Mutating a nanobody against a Ferroplasmaceae isochorismatase-like protein

The target, an isochorismatase-like domain-containing protein from Ferroplasmaceae: MEQNNVILIVDMINDFVTGKFGNKNALNAANRAADVLKYNKMPVVFARDFHIKNDPEFRVWGEHALMNTPASEIYEKLKKYPDFIINKRHYDAFHDTDLDSLLRFLNAKKLYLFGISTDICVMHTASGAFYRNYDVTVVSDLCASIDENNHEDALKKIKINYGYNSIDSEEFKGVIKNE

The starting nanobody: EVQLLESGGGLVQPGGSLRLSCAASGFTLDYYYMSWVRQAPGKGPEWVSGINFIDGATYYADSVQGRFTISRDNSKNTLYLQMNSLRAEDTAVYYCARSAVEFLGSGGITPRERSRGQGTLVTVSS

The predicted pose of the binder on its target:
Amino acid sequence: MEQNNVILIVDMINDFVTGKFGNKNALNAANRAADVLKYNKMPVVFARDFHIKNDPEFRVWGEHALMNTPASEIYEKLKKYPDFIINKRHYDAFHDTDLDSLLRFLNAKKLYLFGISTDICVMHTASGAFYRNYDVTVVSDLCASIDENNHEDALKKIKINYGYNSIDSEEFKGVIKNE
Amino acid sequence: EVQLLESGGGLVQPGGSLRLSCAASGFTLDYYYMSWVRQAPGKGPEWVSGINFIDGATYYADSVQGRFTISRDNSKNTLYLQMNSLRAEDTAVYYCARSAVEFLGSGGITPRERSRGQGTLVTVSS
Repeated sequence: MEQNNVILIVDMINDFVTGKFGNKNALNAANRAADVLKYNKMPVVFARDFHIKNDPEFRVWGEHALMNTPASEIYEKLKKYPDFIINKRHYDAFHDTDLDSLLRFLNAKKLYLFGISTDICVMHTASGAFYRNYDVTVVSDLCASIDENNHEDALKKIKINYGYNSIDSEEFKGVIKNE
Repeated sequence: EVQLLESGGGLVQPGGSLRLSCAASGFTLDYYYMSWVRQAPGKGPEWVSGINFIDGATYYADSVQGRFTISRDNSKNTLYLQMNSLRAEDTAVYYCARSAVEFLGSGGITPRERSRGQGTLVTVSS
């Protein structure tokens, strides 16, 4: 079977776009992602925080993105694009999820990774992909962090530590058109 | 550019048979949960049948169990519905649908309809 390029979107859900941790950078990135995906033919995998009560992460962030609540719902403008939805309880979308087995089923080689936050779930998911020998390109302006310095530092570390380059959404539109 | 094109509908007498086809383009059919949904005049949509992408398992609504068979031909990227022993109540527009799949974290999945074609009309009448 031919190998596939797969889009992997992380945590563009209500709590990180408009809700408890919502911010202008995340909203702009999510709206830009919705515009870019209009012409996409690649498989879209959406990994989202989907927490149970008392998850250990709440010691750091407080309660957020509880399963089966509006907080964990996919941001409205993006709801129609995912082909596969992975529910996660950790920063790294690979950790204790079906993501790796799904990507193997899809014969995925290259991942186009973006989402929220660049320096947390996106970076940790890039680490998970690195340990599993995926090739990753980050779509930089489809990622966001509340702190722009943390965003830029994360992109730098992803390149330095994992060898994963980034492209912007204009270049990514070119990739989509050629797929 | 993702497209689902249903065909094979028509007028048939009770007890007759029809085979519906759904040509898929812009995606590889065997990676997705695919289903048939029908809508009778003046009624809401009714799920008819589905086929699981992982193991090829098939599922049917009680109203069609034993009479209808869902299948696919991955080499032709085409989904089929074989409808036998047709009844007047089977009269409807039949849609081929592609579902998004949500992974529940225990190996379970939940399909959710993402897109459907324009439909093909099946009329069962004397």

The site lay along the target strand from Phe84 to Asn87, with Arg48 nearby. A loop ending in Asp83 led into the strand, and a helix offered the hydrophobic Leu102, Phe105 and Leu106. The binder's CDR3 paired with the strand through the backbones of Val101 and Phe103, while aromatics from CDR1 and CDR2 covered the hydrophobic patch. Numbering is sequential along each chain, with no antibody scheme applied. All structures and binding outcomes here came from computation rather than experiment.

1. A100T was a predicted gain for binding and was carried forward. In CDR3, Ala100 had simply rested against target Asp83. Threonine kept that contact, reached target Pro82 and Ile85, and hydrogen-bonded to the Pro82 backbone. Its hydroxyl and methyl groups probably suited a spot where exposed backbone met nonpolar side chains, outweighing the loss of packing between binder Arg114 and target Lys80.

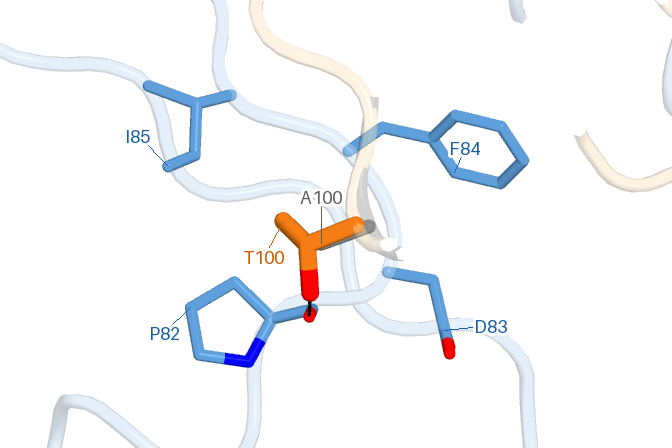
A100T, with the old side chain gray, the new one orange, and target Pro82, Asp83, Phe84 and Ile85 blue. Here and below, any dashes link polar atoms that lie close in one sampled model; some don't hold up in repeat predictions, and the text doesn't count them.

2. The E102D variant was predicted to bind less tightly than the running best. Glu102 in CDR3 had formed a salt bridge with target Arg48, hydrogen-bonded to Asn87 and lain against Ile85 and Asn87. The variant could not be placed reliably. Aspartate keeps the charge but is one methylene shorter, so reach may have been the problem.

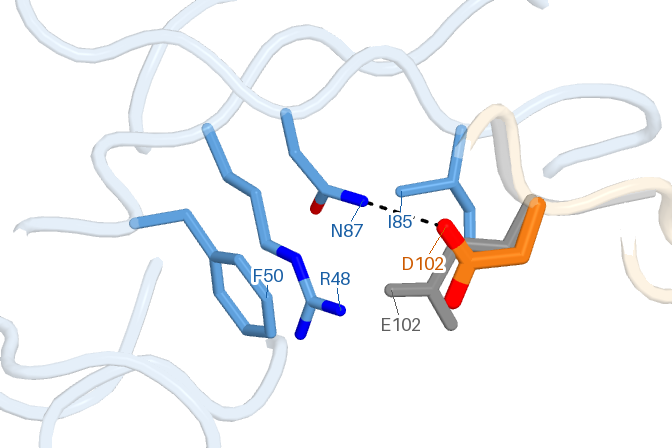
E102D, shown with target Arg48, Phe50, Ile85 and Asn87.

3. Introduced into the running best, Y31F produced no net change in modelled binding and was not kept. Like tyrosine, phenylalanine at this CDR1 position lay against target Phe105 and Leu106. It also touched target Met1 and Gln3, and binder Val101 met target Phe84, without evident benefit. The ring seemed sufficient for this hydrophobic surface, and the hydroxyl dispensable.

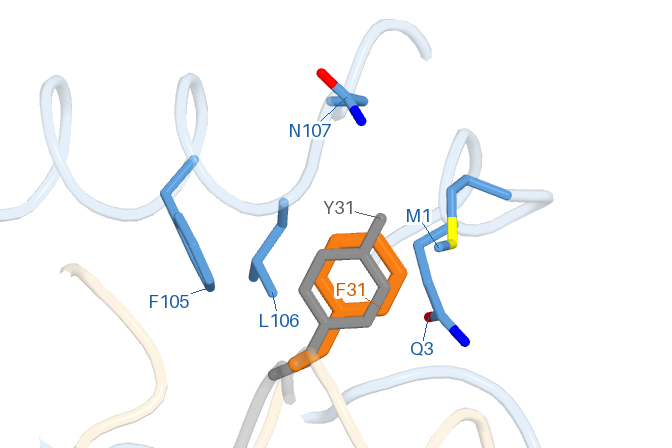
Y31F, shown with target Met1, Gln3, Phe105 and Leu106.

4. S99T+S106T was a large loss for predicted binding. These CDR3 serines had only grazed the target, Ser99 at Asp83 and Ser106 at Asp98, and the variant had no dependable binding geometry. Such faint contacts did not explain the loss. An added beta branch may have disturbed the loop, but neither mutation was tested alone.

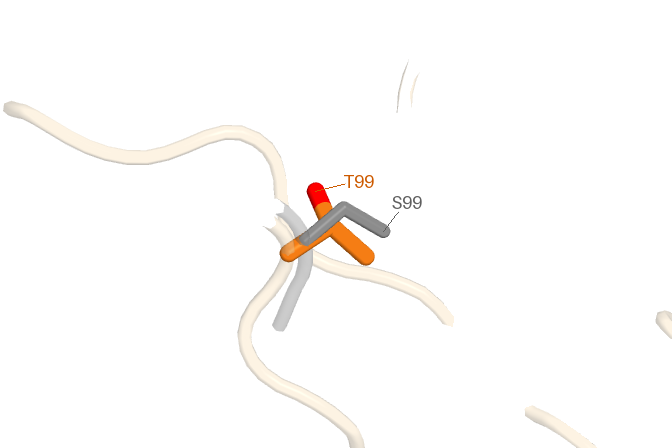
S99T, with no target residue near enough to draw.

5. The F53I variant was expected to bind about as tightly as the running best, which stayed unchanged. Phe53 in CDR2 had touched target Phe84 and Phe105, whereas isoleucine reached only Phe84. Binder Tyr31 and Tyr32 lost target Phe105 and Phe84, respectively, and binder Arg112 approached the like-charged target Arg48. Possibly in compensation, binder Val101 met target Phe84 and binder Arg114 hydrogen-bonded to the backbone of target Pro82.

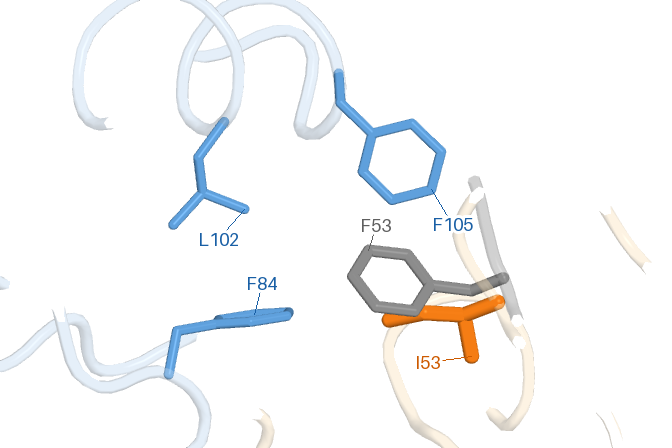
F53I, shown with target Phe84, Leu102 and Phe105.

6. Placed in the running best, E102W produced a large loss in computed binding. No trustworthy model of the complex emerged. A bulky, neutral indole could not reproduce the glutamate's salt bridge to target Arg48. Together with the aspartate result, this suggested that the position needed both the charge and the length of glutamate.

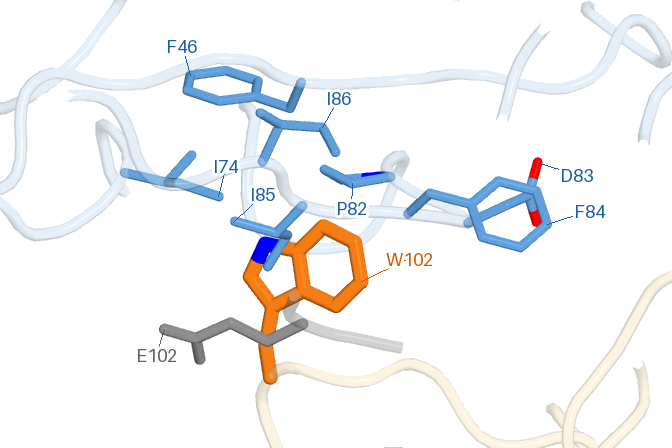
E102W overlaid on the earlier design's pose, with target Phe46, Ile74 and Pro82 through Ile86.

7. F103R was a large predicted loss for binding. Phe103 in CDR3 had nestled among target Phe84, Ile86, Asp98 and Leu102, with backbone hydrogen bonding to Ile85 and Asn87. The variant's placement was uncertain, but putting a charge into this mostly hydrophobic pocket was probably costly, even with an aspartate nearby.

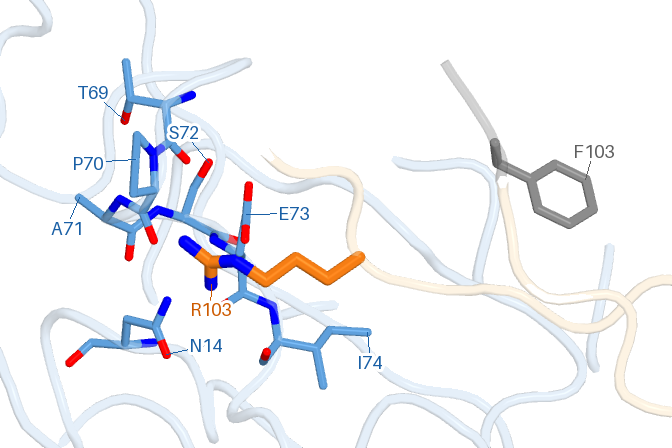
F103R overlaid on the earlier design's pose, with target Asn14 and Thr69 through Ile74.

8. The R114K variant was predicted to bind far more tightly than the running best, and replaced it. Arg114 in CDR3 had made a salt bridge with target Asp83, leaned on Tyr81 and hydrogen-bonded to the backbones of Lys80 and Tyr81. Lysine kept everything except the bond to Lys80, so the contacts did not account for the gain. Its smaller charged group may have fitted the target loop more comfortably.

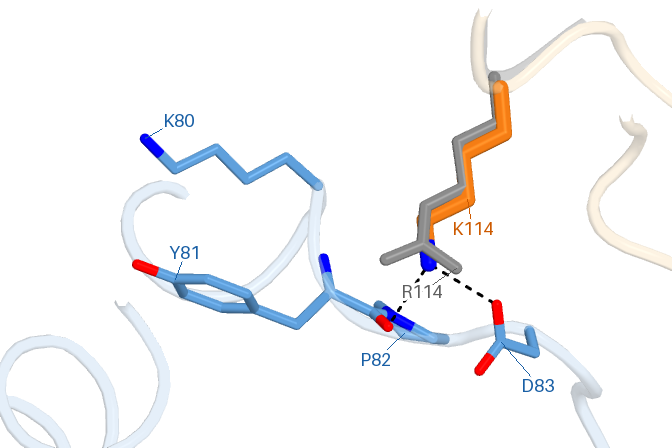
R114K, shown with target Lys80, Tyr81, Pro82 and Asp83.

9. Added to the running best, D30S+Y31F+I54R produced a gain in modelled binding, and all three mutations were kept. In CDR1, Ser30 brushed target Phe105 as lightly as aspartate had, and Phe31 retained target Phe105 and Leu106. In CDR2, Ile54 had scarcely reached Phe105, but arginine lay against it, as its long chain and flat cation can do with a ring. Binder Val101 also gained target Phe84. The arginine was a plausible contributor, though the step did not isolate it.

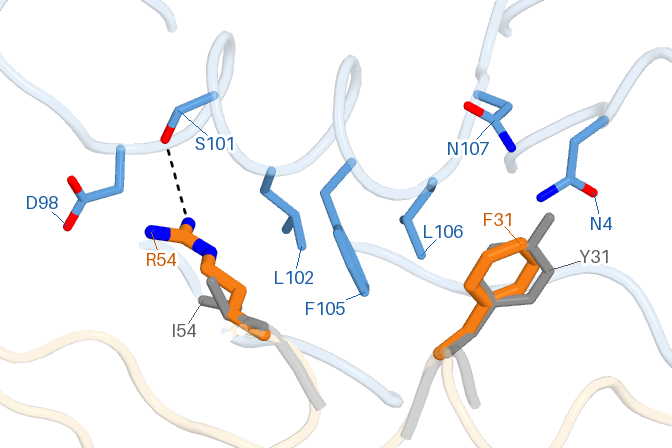
Y31F and I54R, shown with target residues including Asn4, Ser101, Leu102, Phe105 and Leu106.

10. R98I was a loss for computed binding. Arg98, at the base of CDR3, had formed a salt bridge with target Asp83, while the shorter, uncharged isoleucine made no lasting contact with the target. That aspartate apparently benefited from this positive partner even with binder Lys114 present.

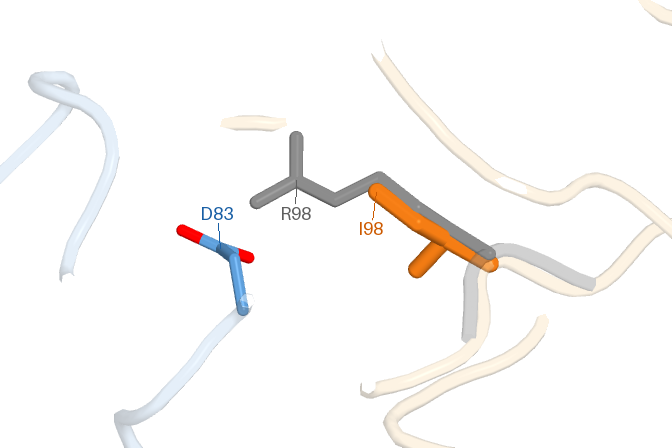
R98I, shown with target Asp83.

11. The F53M+V101W variant was expected to bind far less tightly than the running best. Methionine gave up the contacts of binder Phe53 with target Phe84 and Phe105. Tryptophan preserved valine's backbone hydrogen bonds to target Asp83 and Ile85 and its contact with Phe84, but neighbouring binder Thr100 stopped packing against target Pro82. Either lost CDR2 contact or added CDR3 bulk could have been responsible, and this step could not separate them.

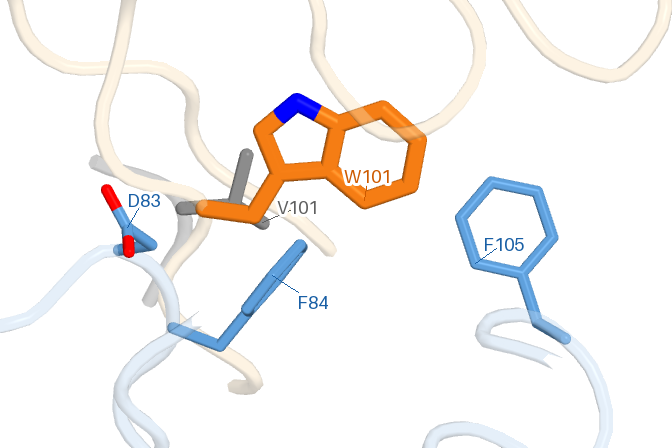
V101W, shown with target Asp83, Phe84 and Phe105.

12. Introduced into the running best, Y32F+F53P produced a predicted gain in binding and was retained. In CDR1, Phe32 kept tyrosine's contacts with target Asp83 and Phe84 and added Pro43, a reasonable partner for a less polar ring. Binder Pro53 held target Phe105 but let go of Phe84, which binder Val101 also lost, while binder Lys114 settled against target Asp83. The credit belonged to the pair of mutations.

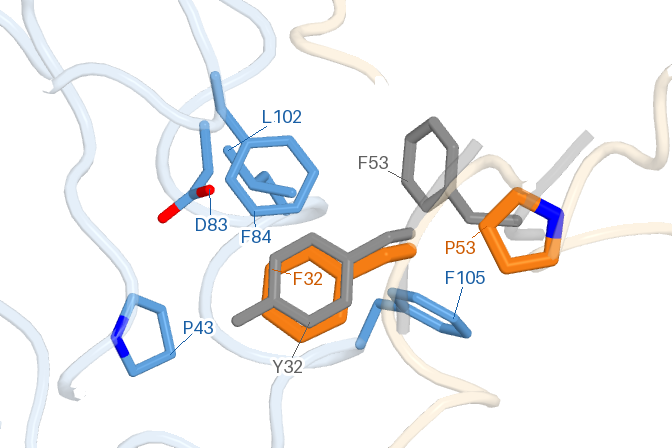
Y32F and F53P, shown with target Pro43, Asp83, Phe84, Leu102 and Phe105.

13. P53Q+R112T was a large loss for modelled binding. Binder Pro53 had rested on target Phe105, and Arg112 in CDR3 had only skimmed target Ile85. The variant found no convincing position on the target. Exchanging a rigid, nonpolar proline for flexible, polar glutamine may have hurt, but so may removing the arginine.

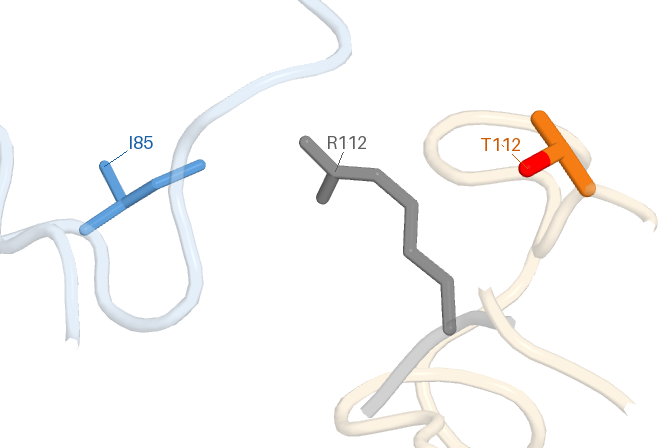
R112T overlaid on the earlier design's pose, with target Ile85.

14. The K114I variant was predicted to bind far less tightly than the running best. Binder Lys114 had stretched along target Tyr81, Pro82 and Asp83, bonding to the Tyr81 backbone and pairing with the Asp83 charge. The new complex was too uncertain to read, but an isoleucine side chain can make neither polar interaction, which likely explained why both lysine and arginine served better.

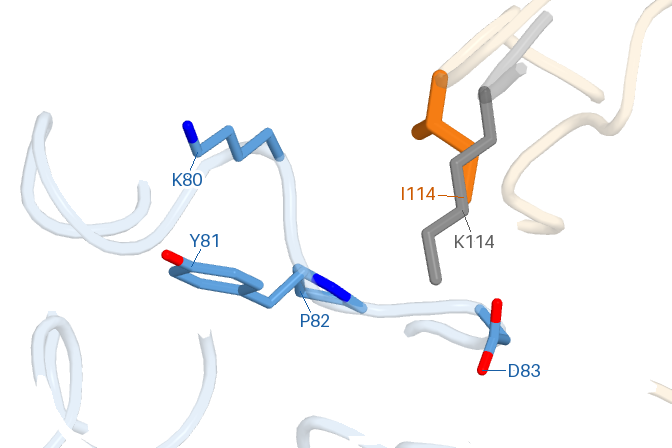
K114I, shown with target Lys80, Tyr81, Pro82 and Asp83.

15. In the running best, P53Q+A57S+R112T produced a large loss in computed binding. Ala57 in CDR2 had made no persistent target contact, and again no reliable pose emerged. Serine there did not rescue the other two mutations, which replaced the proline on target Phe105 and the arginine near target Ile85.

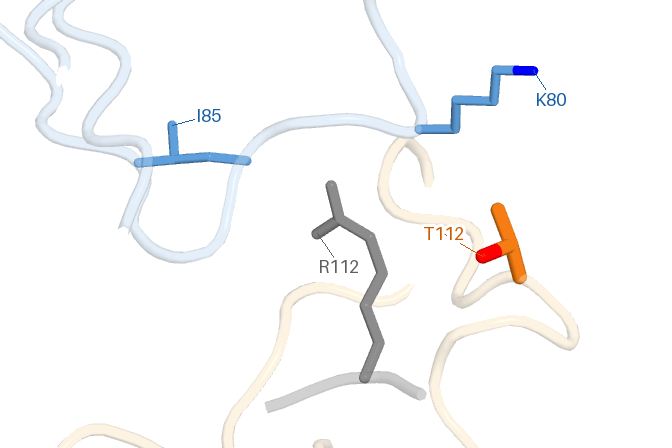
R112T overlaid on the earlier design's pose, with target Lys80 and Ile85.

16. F32G was a large predicted loss for binding. The CDR1 ring had covered target Pro43, Asp83 and Phe84, and glycine held none of them. Binder Val2 also lost target Lys41, and binder Lys114 traded its packing on target Pro82 and Asp83 for a hydrogen bond to the Pro82 backbone. Binder Phe31 and Val101 picked up target Pro43 and Phe84, respectively, but apparently could not replace the missing ring.

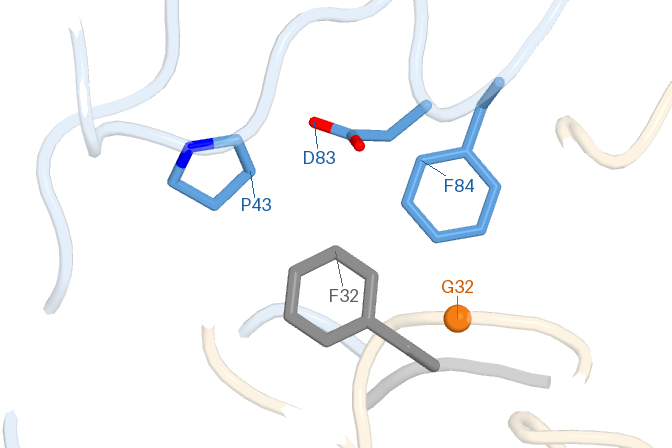
F32G, shown with target Pro43, Asp83 and Phe84.

17. The P111V variant was expected to bind more tightly than the running best, and was carried forward. Neither residue at this CDR3 position made sustained contact with the target. Elsewhere, binder Thr28 gained a hydrogen bond to target Glu2, and binder Val101 regained target Phe84. The effect was presumably indirect, perhaps a release of proline's constraint on the loop.

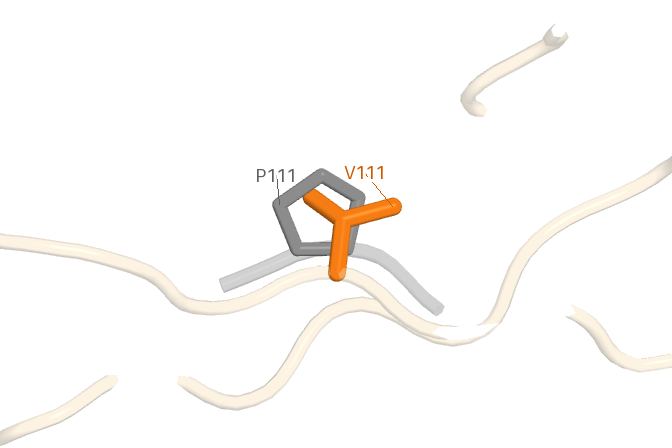
P111V, with no target residue near enough to draw.

18. Introduced alone into the running best, V101W produced a large loss in modelled binding. The backbone bonds to target Asp83 and Ile85 and the contact with Phe84 survived, but binder Thr100 and Glu102 lost their packing against target Pro82 and Asn87, respectively. The large indole seemed to unsettle its neighbours along the strand, and may have done similar harm in step 11.

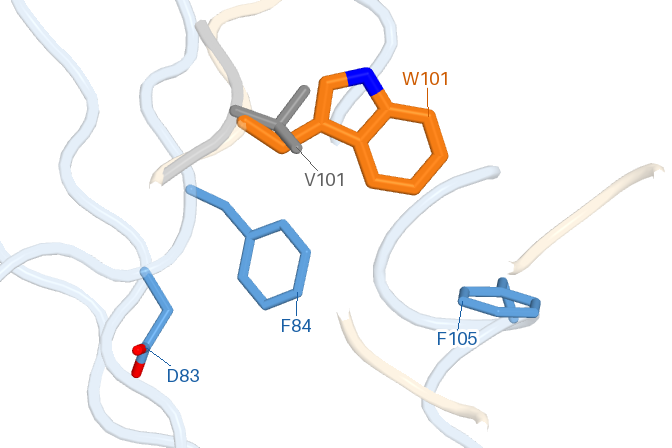
V101W, shown with target Asp83, Phe84 and Phe105.

The best design came from step 17. It carried D30S+Y31F+Y32F+F53P+I54R+A100T+P111V+R114K and was predicted to bind far more tightly than the starting nanobody.

Its sequence: EVQLLESGGGLVQPGGSLRLSCAASGFTLSFFYMSWVRQAPGKGPEWVSGINPRDGATYYADSVQGRFTISRDNSKNTLYLQMNSLRAEDTAVYYCARSTVEFLGSGGITVREKSRGQGTLVTVSS

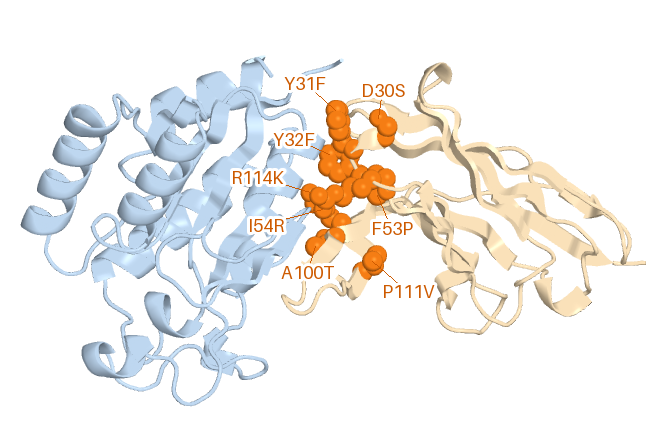
The whole final complex, with the target pale blue, the binder pale orange and side chains that differ from the start as orange spheres.

The predictions favored a binder whose CDR3 paired with the target strand, using threonine at 100 to engage target Pro82, compact valine at 101, glutamate at 102 to reach target Arg48 and Asn87, and phenylalanine at 103 to fill the hydrophobic pocket. They also favored positive side chains around target Asp83, with arginine at binder position 98 and lysine ahead of arginine at 114. Away from direct contact, valine was preferred to proline at binder position 111.

Over the target's Pro43, Phe84, Phe105 and Leu106, the best models placed aromatic rings at binder positions 31 and 32, with no need for hydroxyls. Binder position 53 did not require an aromatic, and Pro53 and Arg54 both sat against target Phe105, though each arrived with other mutations. The predictions argued against shortening or replacing the binder's Glu102, putting a charge at 103, adding bulk at 101, stripping the ring from 32 or neutralizing 98 or 114. They also disfavored S99T+S106T and P53Q+R112T, so even lightly contacting loop residues could not be assumed free to change.